# Designing a minibinder against a Bacillota cAMP-binding domain

The target is a Bacillota cAMP-binding domain, of the kind found in CRP and the regulatory subunits of cAMP-dependent protein kinases. Its site runs along a long helix and takes in neighboring helices, strands and loops. The binder has 65 residues and two helices.

Target sequence: MEQFLQQLHEMELFGKIEKGQIGAMLQCLGAVAKDYAKGEFIFLEGDSLDSVGVVMSGSVQMIKEDVWGQKAILLSLEPGAVFGESFVCGGGSDSTVSFQAAQNSRILLLGFHKVLRTCSSSCIFHHRLIENMVTLLARKNVQLMDKMEVISKKSIRGRILVWLSQQVQRRGSRKFTSSMGRLELADYLCVDRSALTRELGRMQEEGLVLVNKNEFELLMEA

Starting binder: MSRSERIERALRRQQRRLRRLQREKARALEEMDEDPEGAYRALESVFFRLLDVEERRIDVIRRNI

Co-folded model of the target and the binder:
Amino acid sequence: MEQFLQQLHEMELFGKIEKGQIGAMLQCLGAVAKDYAKGEFIFLEGDSLDSVGVVMSGSVQMIKEDVWGQKAILLSLEPGAVFGESFVCGGGSDSTVSFQAAQNSRILLLGFHKVLRTCSSSCIFHHRLIENMVTLLARKNVQLMDKMEVISKKSIRGRILVWLSQQVQRRGSRKFTSSMGRLELADYLCVDRSALTRELGRMQEEGLVLVNKNEFELLMEA
Amino acid sequence: MSRSERIERALRRQQRRLRRLQREKARALEEMDEDPEGAYRALESVFFRLLDVEERRIDVIRRNI
């Protein structure tokens, strides 16, 4: 469908690839689009993955759960993001994390092994796909480093301040609306939800931040 | 060594590795017009090394949360 191909053409993964060529590329990659309801798992920890996921709409979270179902969020994946590639392309190990739809989502599943092996080595759109993947993976590595920085802080306040600083720097504004609700933010910061709420309250009383629902303003000077 | 110190050391090491890989990517792109096959082999090498770095970062995070 023309809207489907146009949406893909606008994604960074398919950049520098002519819109007319995307249809053939999707057939080559064995691409399948699937819909997932909020809370459904695209990939589970322990799965042997054959496909890379691409978020077309909605949101996906990379998560780790314990045996009691307690959740930590390692990374949030927005439209345009790819996921699962390190387990598919990196030697076929089982996934060490799960990927869960954070809201109703449409995911494009790609047989990415075929890009590396099944088409002729001279196929130009496969070379473009590798180039685009390198760009996306470099960006994902920055996101993982941001997560590492958060968890490197011992205190809840330290984690909140690092996170706020990262949001301000990323957006270029001291005011922003978080895409994560309080429970998700607590899971991302790996802190207790009640403790997060209390600490935000204390920080607001001290004049460090303004908080209204998911709206934040960093008042503290750098 | 504390958990925080292990993570901070890993961060510095990973930052250096990422900068090196981004420079290699930039060099490959500069060579694309004159040596496209060599440039794509270099990009493919960067791709696999980025996957290795990504896997190691995921491991550090999941073990420390």

All structures are computed, and each mutation's effect is inferred from a model's assessment of the interface, not measured. Each round mutates the binder and compares it with the baseline, the best design so far.

## Round 1: K25N

What happens when Lys25, in the binder's first helix, becomes asparagine?

Prediction: The calculation disfavors it, and the starting design remains the baseline. Lysine packs against target Val134 and hydrogen-bonds to Thr135, whereas asparagine keeps only the Val134 contact. It may be too small to cover this surface well.

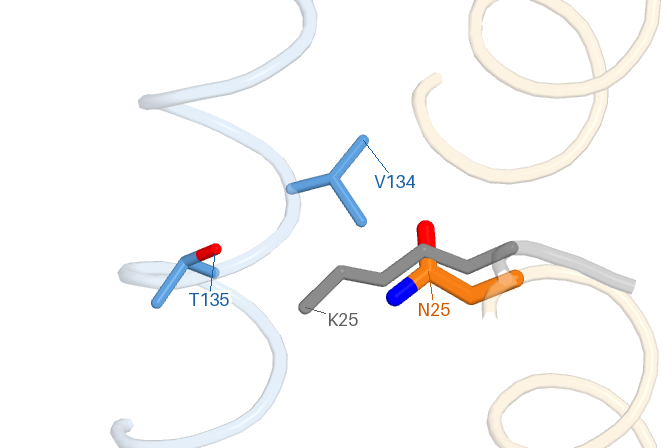
K25N beside target Val134 and Thr135, with the old side chain gray, the new one orange and target residues blue. Dashes in these pictures mark polar contacts in a single prediction; some don't hold up in repeat predictions, and the text doesn't count them.

## Round 2: L29H

How does histidine compare with Leu29, one turn further along?

Prediction: It is tolerated, without gain, and is not kept. Both residues rest against target Glu131, and histidine adds a hydrogen bond to it. Elsewhere, binder Glu8 forms a salt bridge with target Lys153. Neither addition brings a net benefit.

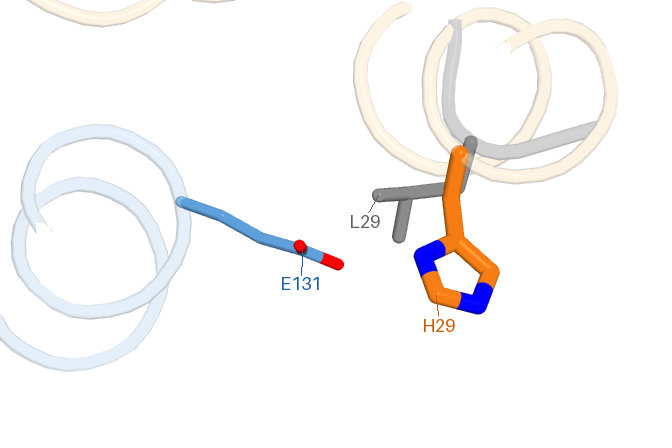
L29H and target Glu131.

## Round 3: Q22V

What does valine do in place of Gln22 in the first helix?

Prediction: Predicted affinity is essentially unchanged, so Gln22 stays. Either side chain only grazes target Ala138, which probably leaves little to gain or lose. The bridge from binder Glu8 to target Lys153 appears here too.

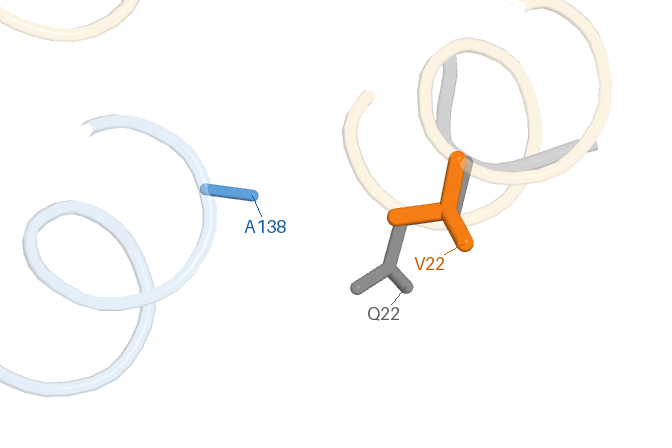
Q22V and target Ala138.

## Round 4: V53G

What follows from removing the side chain of Val53 in the second helix?

Prediction: The binder is more likely to bind, by the model, and V53G enters the baseline. Position 53 only brushes target Asn141 before and after, but the backbones of binder Leu50 and Glu54 now hydrogen-bond to that asparagine. Glycine usually destabilizes helices, yet here it may make room for Asn141 to reach the main chain. The Glu8 bridge also forms, though it accompanied no gain in earlier rounds.

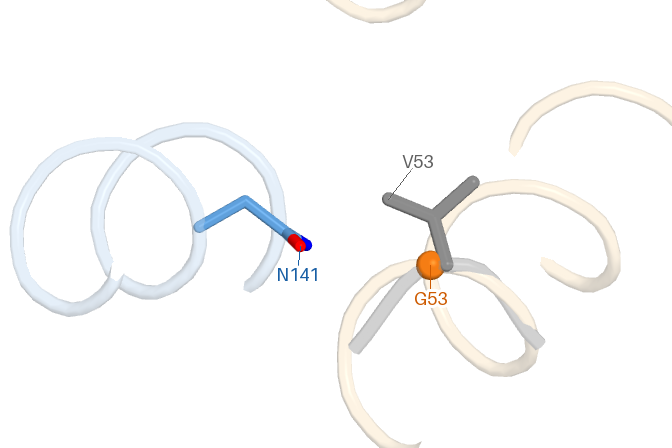
V53G and target Asn141.

## Round 5: E55D

How does shortening Glu55 to aspartate affect the second helix's fit?

Prediction: The calculation is indifferent, and Glu55 stays. Glutamate skims target Ser86 and Gly91, while aspartate skims Ser86 and Phe87. Binder Glu8 also settles against target Ser152. With the charge preserved and contact so light, side-chain length seems unimportant.

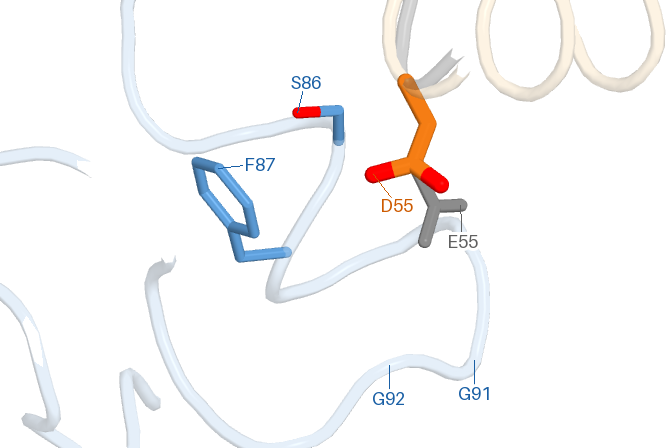
E55D with target Ser86, Phe87, Gly91 and Gly92.

## Round 6: Q14E

What is the effect of a negative charge at Gln14 in the first helix?

Prediction: Q14E is predicted to be advantageous and joins V53G in the baseline. Glutamine lies against target Met148, and glutamate lies against Met145 instead. No new salt bridge or hydrogen bond appears, so the contacts leave the gain unexplained.

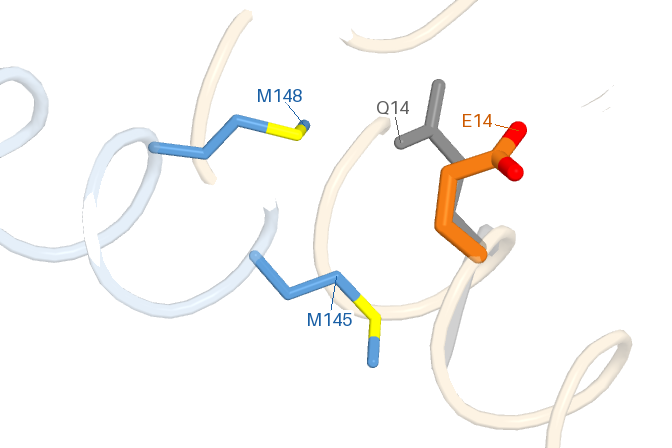
Q14E with target Met145 and Met148.

## Round 7: K25F

How does an aromatic ring fare at binder position 25?

Prediction: Phenylalanine is tolerated but no better, so Lys25 remains. The ring gives up the hydrogen bond to target Thr135 and packs on Glu131 as well as Val134. Binder Phe47 also reaches target Val134, and binder Arg3 hydrogen-bonds to the backbone of target Ile151.

Asparagine and phenylalanine both lose the Thr135 bond, but only asparagine is disfavored. A long or bulky side chain may matter more than that bond.

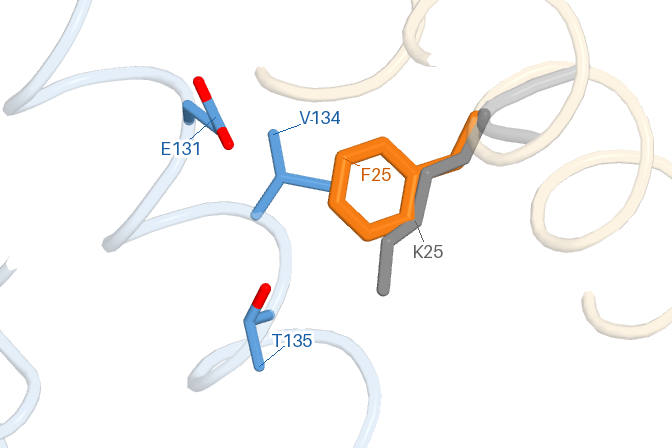
K25F with target Glu131, Val134 and Thr135.

## Round 8: L18F+R57L

What happens when first-helix Leu18 becomes phenylalanine and second-helix Arg57 becomes leucine?

Prediction: Predicted affinity is higher, and both mutations are carried forward. Leu18 touches target Asn141 and Met145, and the larger ring extends this to Ala138 and Val142. At position 57, leucine keeps arginine's packing on target Asn141, Leu144 and Met145, but loses the Met148 contact and the hydrogen bond to Asn141. Binder Glu14 and Leu29 lose their packing, and Lys25 its hydrogen bond.

This largely nonpolar stretch may welcome broader coverage, the removal of a charge, or both. Neither mutation can be credited alone.

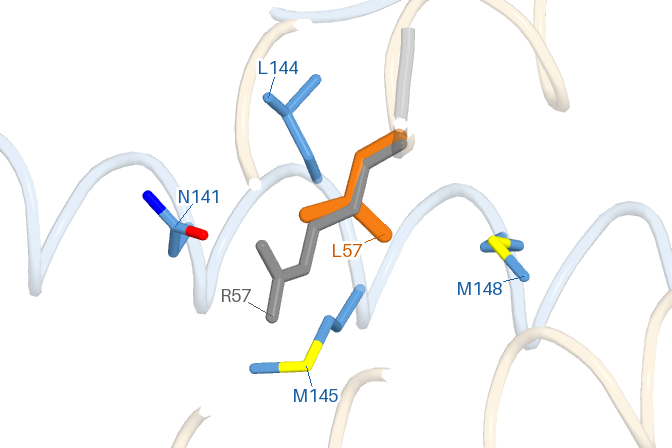
R57L with target Asn141, Leu144, Met145 and Met148.

## Round 9: E31S

What does serine change at Glu31 in the first helix?

Prediction: It makes no appreciable difference to the calculation and is dropped. Neither residue holds a lasting contact with the target, which probably explains this. Binder Ile7 slips off target Ile151 at no evident cost.

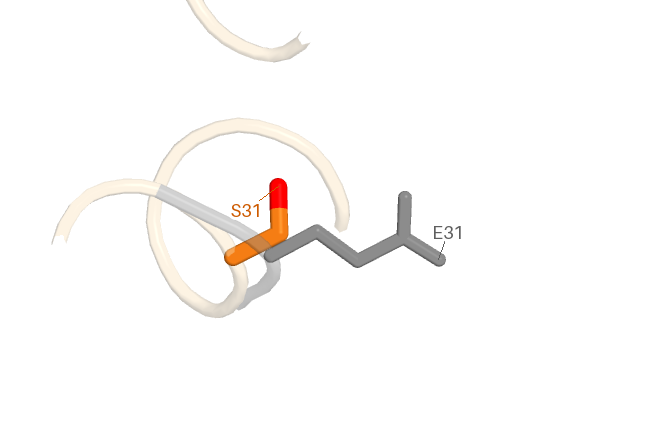
E31S, with no target residue near enough to draw.

## Round 10: E44R+L57Q

How does the second helix fare with arginine for Glu44 and glutamine for Leu57?

Prediction: The pair is about as likely to bind, by the model, and the baseline stands. Position 44 stays peripheral, grazing target Leu116 and Ile130 instead of His126 and Ile130. Gln57 hydrogen-bonds to target Asn141 and packs on Leu144 and Met148, leaving Met145. Binder Glu14 and Leu29 regain their packing, and Tyr40 replaces Phe47 against target Ile130. Both positions seem permissive, although opposing effects could cancel.

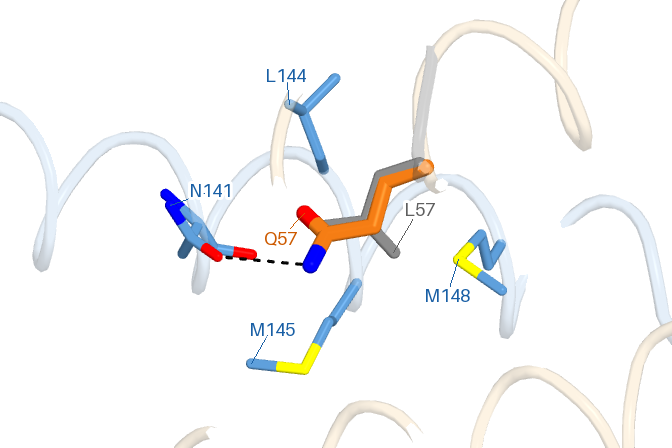
L57Q with target Asn141, Leu144, Met145 and Met148.

## Round 11: R62E

What comes of reversing the charge of Arg62, late in the second helix?

Prediction: Predicted affinity holds level, and Arg62 stays. Arginine rests on target Thr96, close to the similarly charged Lys64. Glutamate forms a salt bridge with Lys64 and a hydrogen bond with Thr96. The better pairing may count for little because water competes for polar groups at an interface's edge.

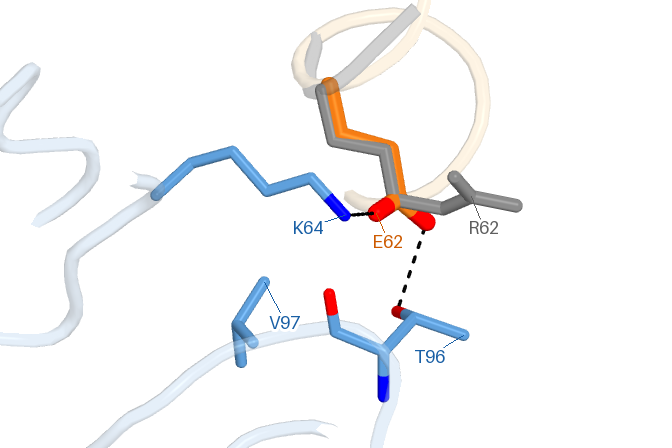
R62E with target Lys64, Thr96 and Val97.

## Round 12: E8D

What happens when Glu8, early in the first helix, is shortened to aspartate?

Prediction: E8D is predicted to be tolerated, with no advantage, and is not adopted. The salt bridge to target Lys153 disappears, leaving a glancing contact with Ser152. That bridge therefore looks dispensable.

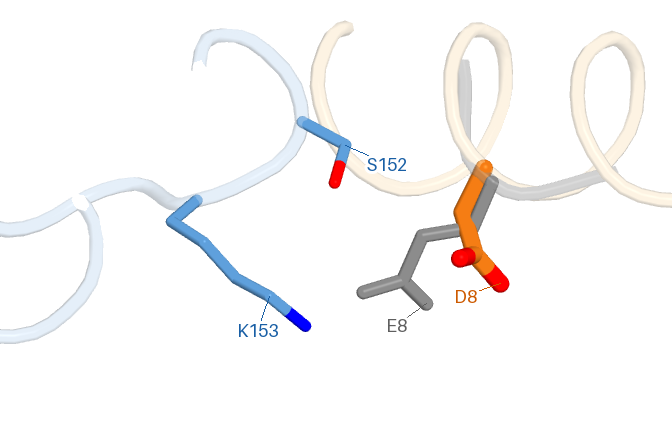
E8D with target Ser152 and Lys153.

## Round 13: E54R+I61N

What do arginine for Glu54 and asparagine for Ile61 do along the second helix?

Prediction: The pair is predicted to be severely damaging and is discarded. Glu54 forms a salt bridge with target Lys140 while lying near Glu85. Arginine inverts this, bridging to Glu85 and placing its positive charge near Lys140. It keeps the hydrogen bond to target Ser86, but packs on Leu137 instead of Ser86, Lys140 and Leu144.

Ile61 nestles among target Leu74, Leu144, Lys147, Met148 and Ile151. Asparagine loses the packing on both leucines and hydrogen-bonds to the backbones of Leu144 and Met148. Elsewhere, binder Ile7, Leu51 and Arg62 lose contacts, while Lys25, Leu29 and Met32 gain some.

Burying an amide in a greasy pocket is plausibly costly, as is disturbing the charge pairing, but their shares cannot be separated.

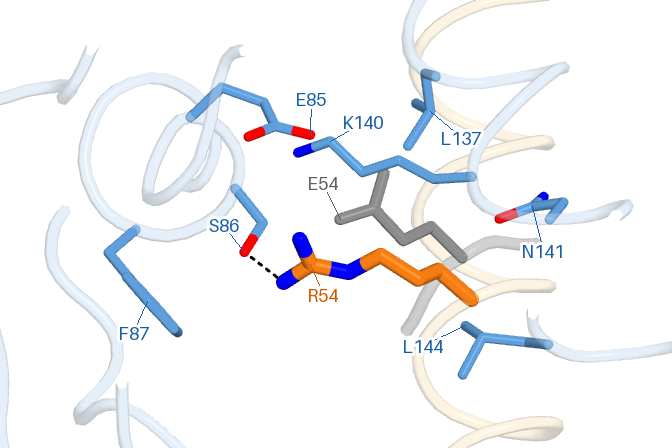
E54R with target residues including Glu85, Ser86, Leu137 and Lys140.

## Round 14: L50F

How does phenylalanine compare with Leu50 in the second helix?

Prediction: The calculation favors neither, so leucine stays. Both pack on target Val134, Leu137 and Ala138 and keep the backbone hydrogen bond to Asn141. Binder Phe47 additionally reaches target Val134. Leucine apparently covers this nonpolar patch well enough.

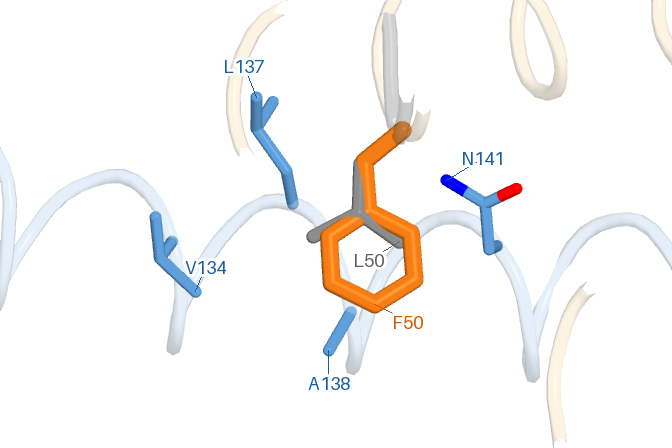
L50F with target Val134, Leu137, Ala138 and Asn141.

## Round 15: L57A

What is the effect of trimming binder Leu57 to alanine?

Prediction: Predicted affinity barely moves, and Leu57 is retained. Alanine keeps target Leu144 but loses Asn141 and Met145. Binder Glu14 returns to target Met145, and binder Glu54 loses its hydrogen bond to target Ser86. Leucine's extra packing thus seems inessential. Round 8's gain may owe more to Phe18, or simply to removing arginine.

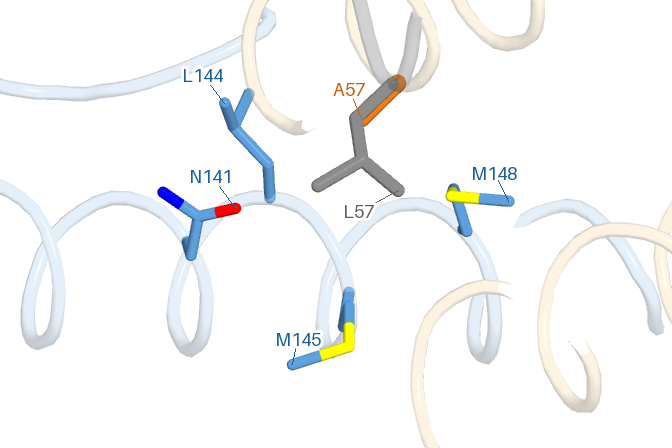
L57A with target Asn141, Leu144, Met145 and Met148.

## Round 16: E31R

What does a positive charge do at binder position 31?

Prediction: Arginine is neither favored nor disfavored, so Glu31 remains. As with serine, there is no persistent target contact, and binder Ile7 again leaves target Ile151. The position seems to lie outside the interface.

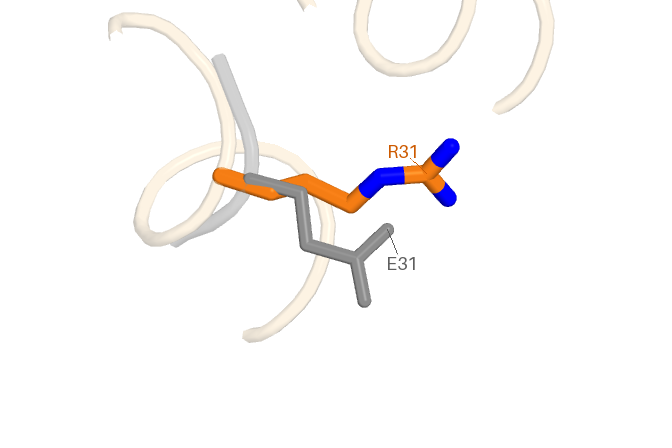
E31R, with no target residue within drawing range.

## Round 17: E55R

How does arginine fare in place of binder Glu55?

Prediction: The mutant is no more or less likely to bind, by the model, and is not kept. Where glutamate skims target Ser86 and Gly91, arginine packs on Ser86 and hydrogen-bonds to its backbone. Together with E55D, this suggests a position that accepts either charge.

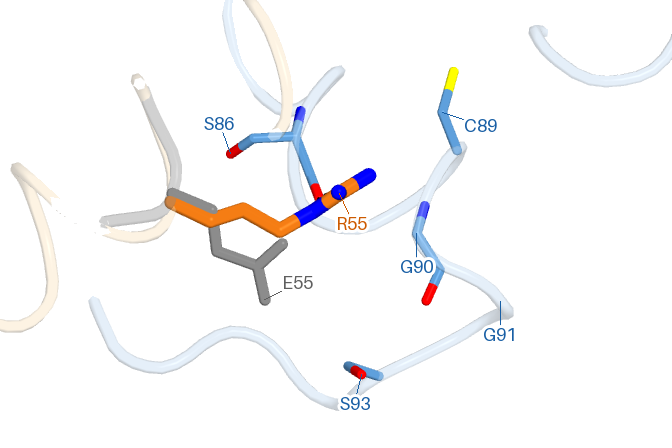
E55R with target Ser86, Cys89, Gly90, Gly91 and Ser93.

## The resulting design

The best design comes from round 8 and carries Q14E+L18F+V53G+R57L. Its predicted affinity is far higher than the starting binder's, and its interface is modelled with confidence.

Final binder: MSRSERIERALRREQRRFRRLQREKARALEEMDEDPEGAYRALESVFFRLLDGEERLIDVIRRNI

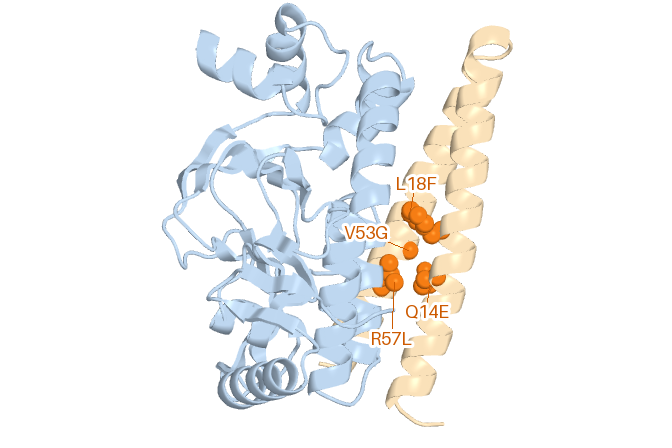
The final complex, with the target pale blue, the binder pale orange and side chains that differ from the start as orange spheres.

## What this target wants from a binder

The predictions favor nonpolar coverage of the target's long helix, from Ile130 to Ile151. Binder Ile7, Leu11 and Phe18 supply it from the first helix, and Phe47, Leu50, Leu51, Ile58 and Ile61 from the second, with Ile65 just beyond. Most of these positions are never varied, so their importance is inferred from contacts.

The calculation favors glycine at binder position 53, probably to let target Asn141 reach the backbone, and glutamate at 14, for unclear reasons. It favors Phe18 and Leu57 as a pair, though 57 also accepts alanine, or glutamine alongside E44R. Position 50 takes leucine or phenylalanine, and 25 appears to need length or bulk.

The predictions argue against asparagine at 25 and strongly against E54R+I61N. The cautious choice keeps binder Glu54 facing target Lys140 and a hydrophobic side chain at 61. Added polar contacts at binder positions 29, 55 and 62 bring no predicted gain, and neither do the substitutions tried at 8, 22 and 31.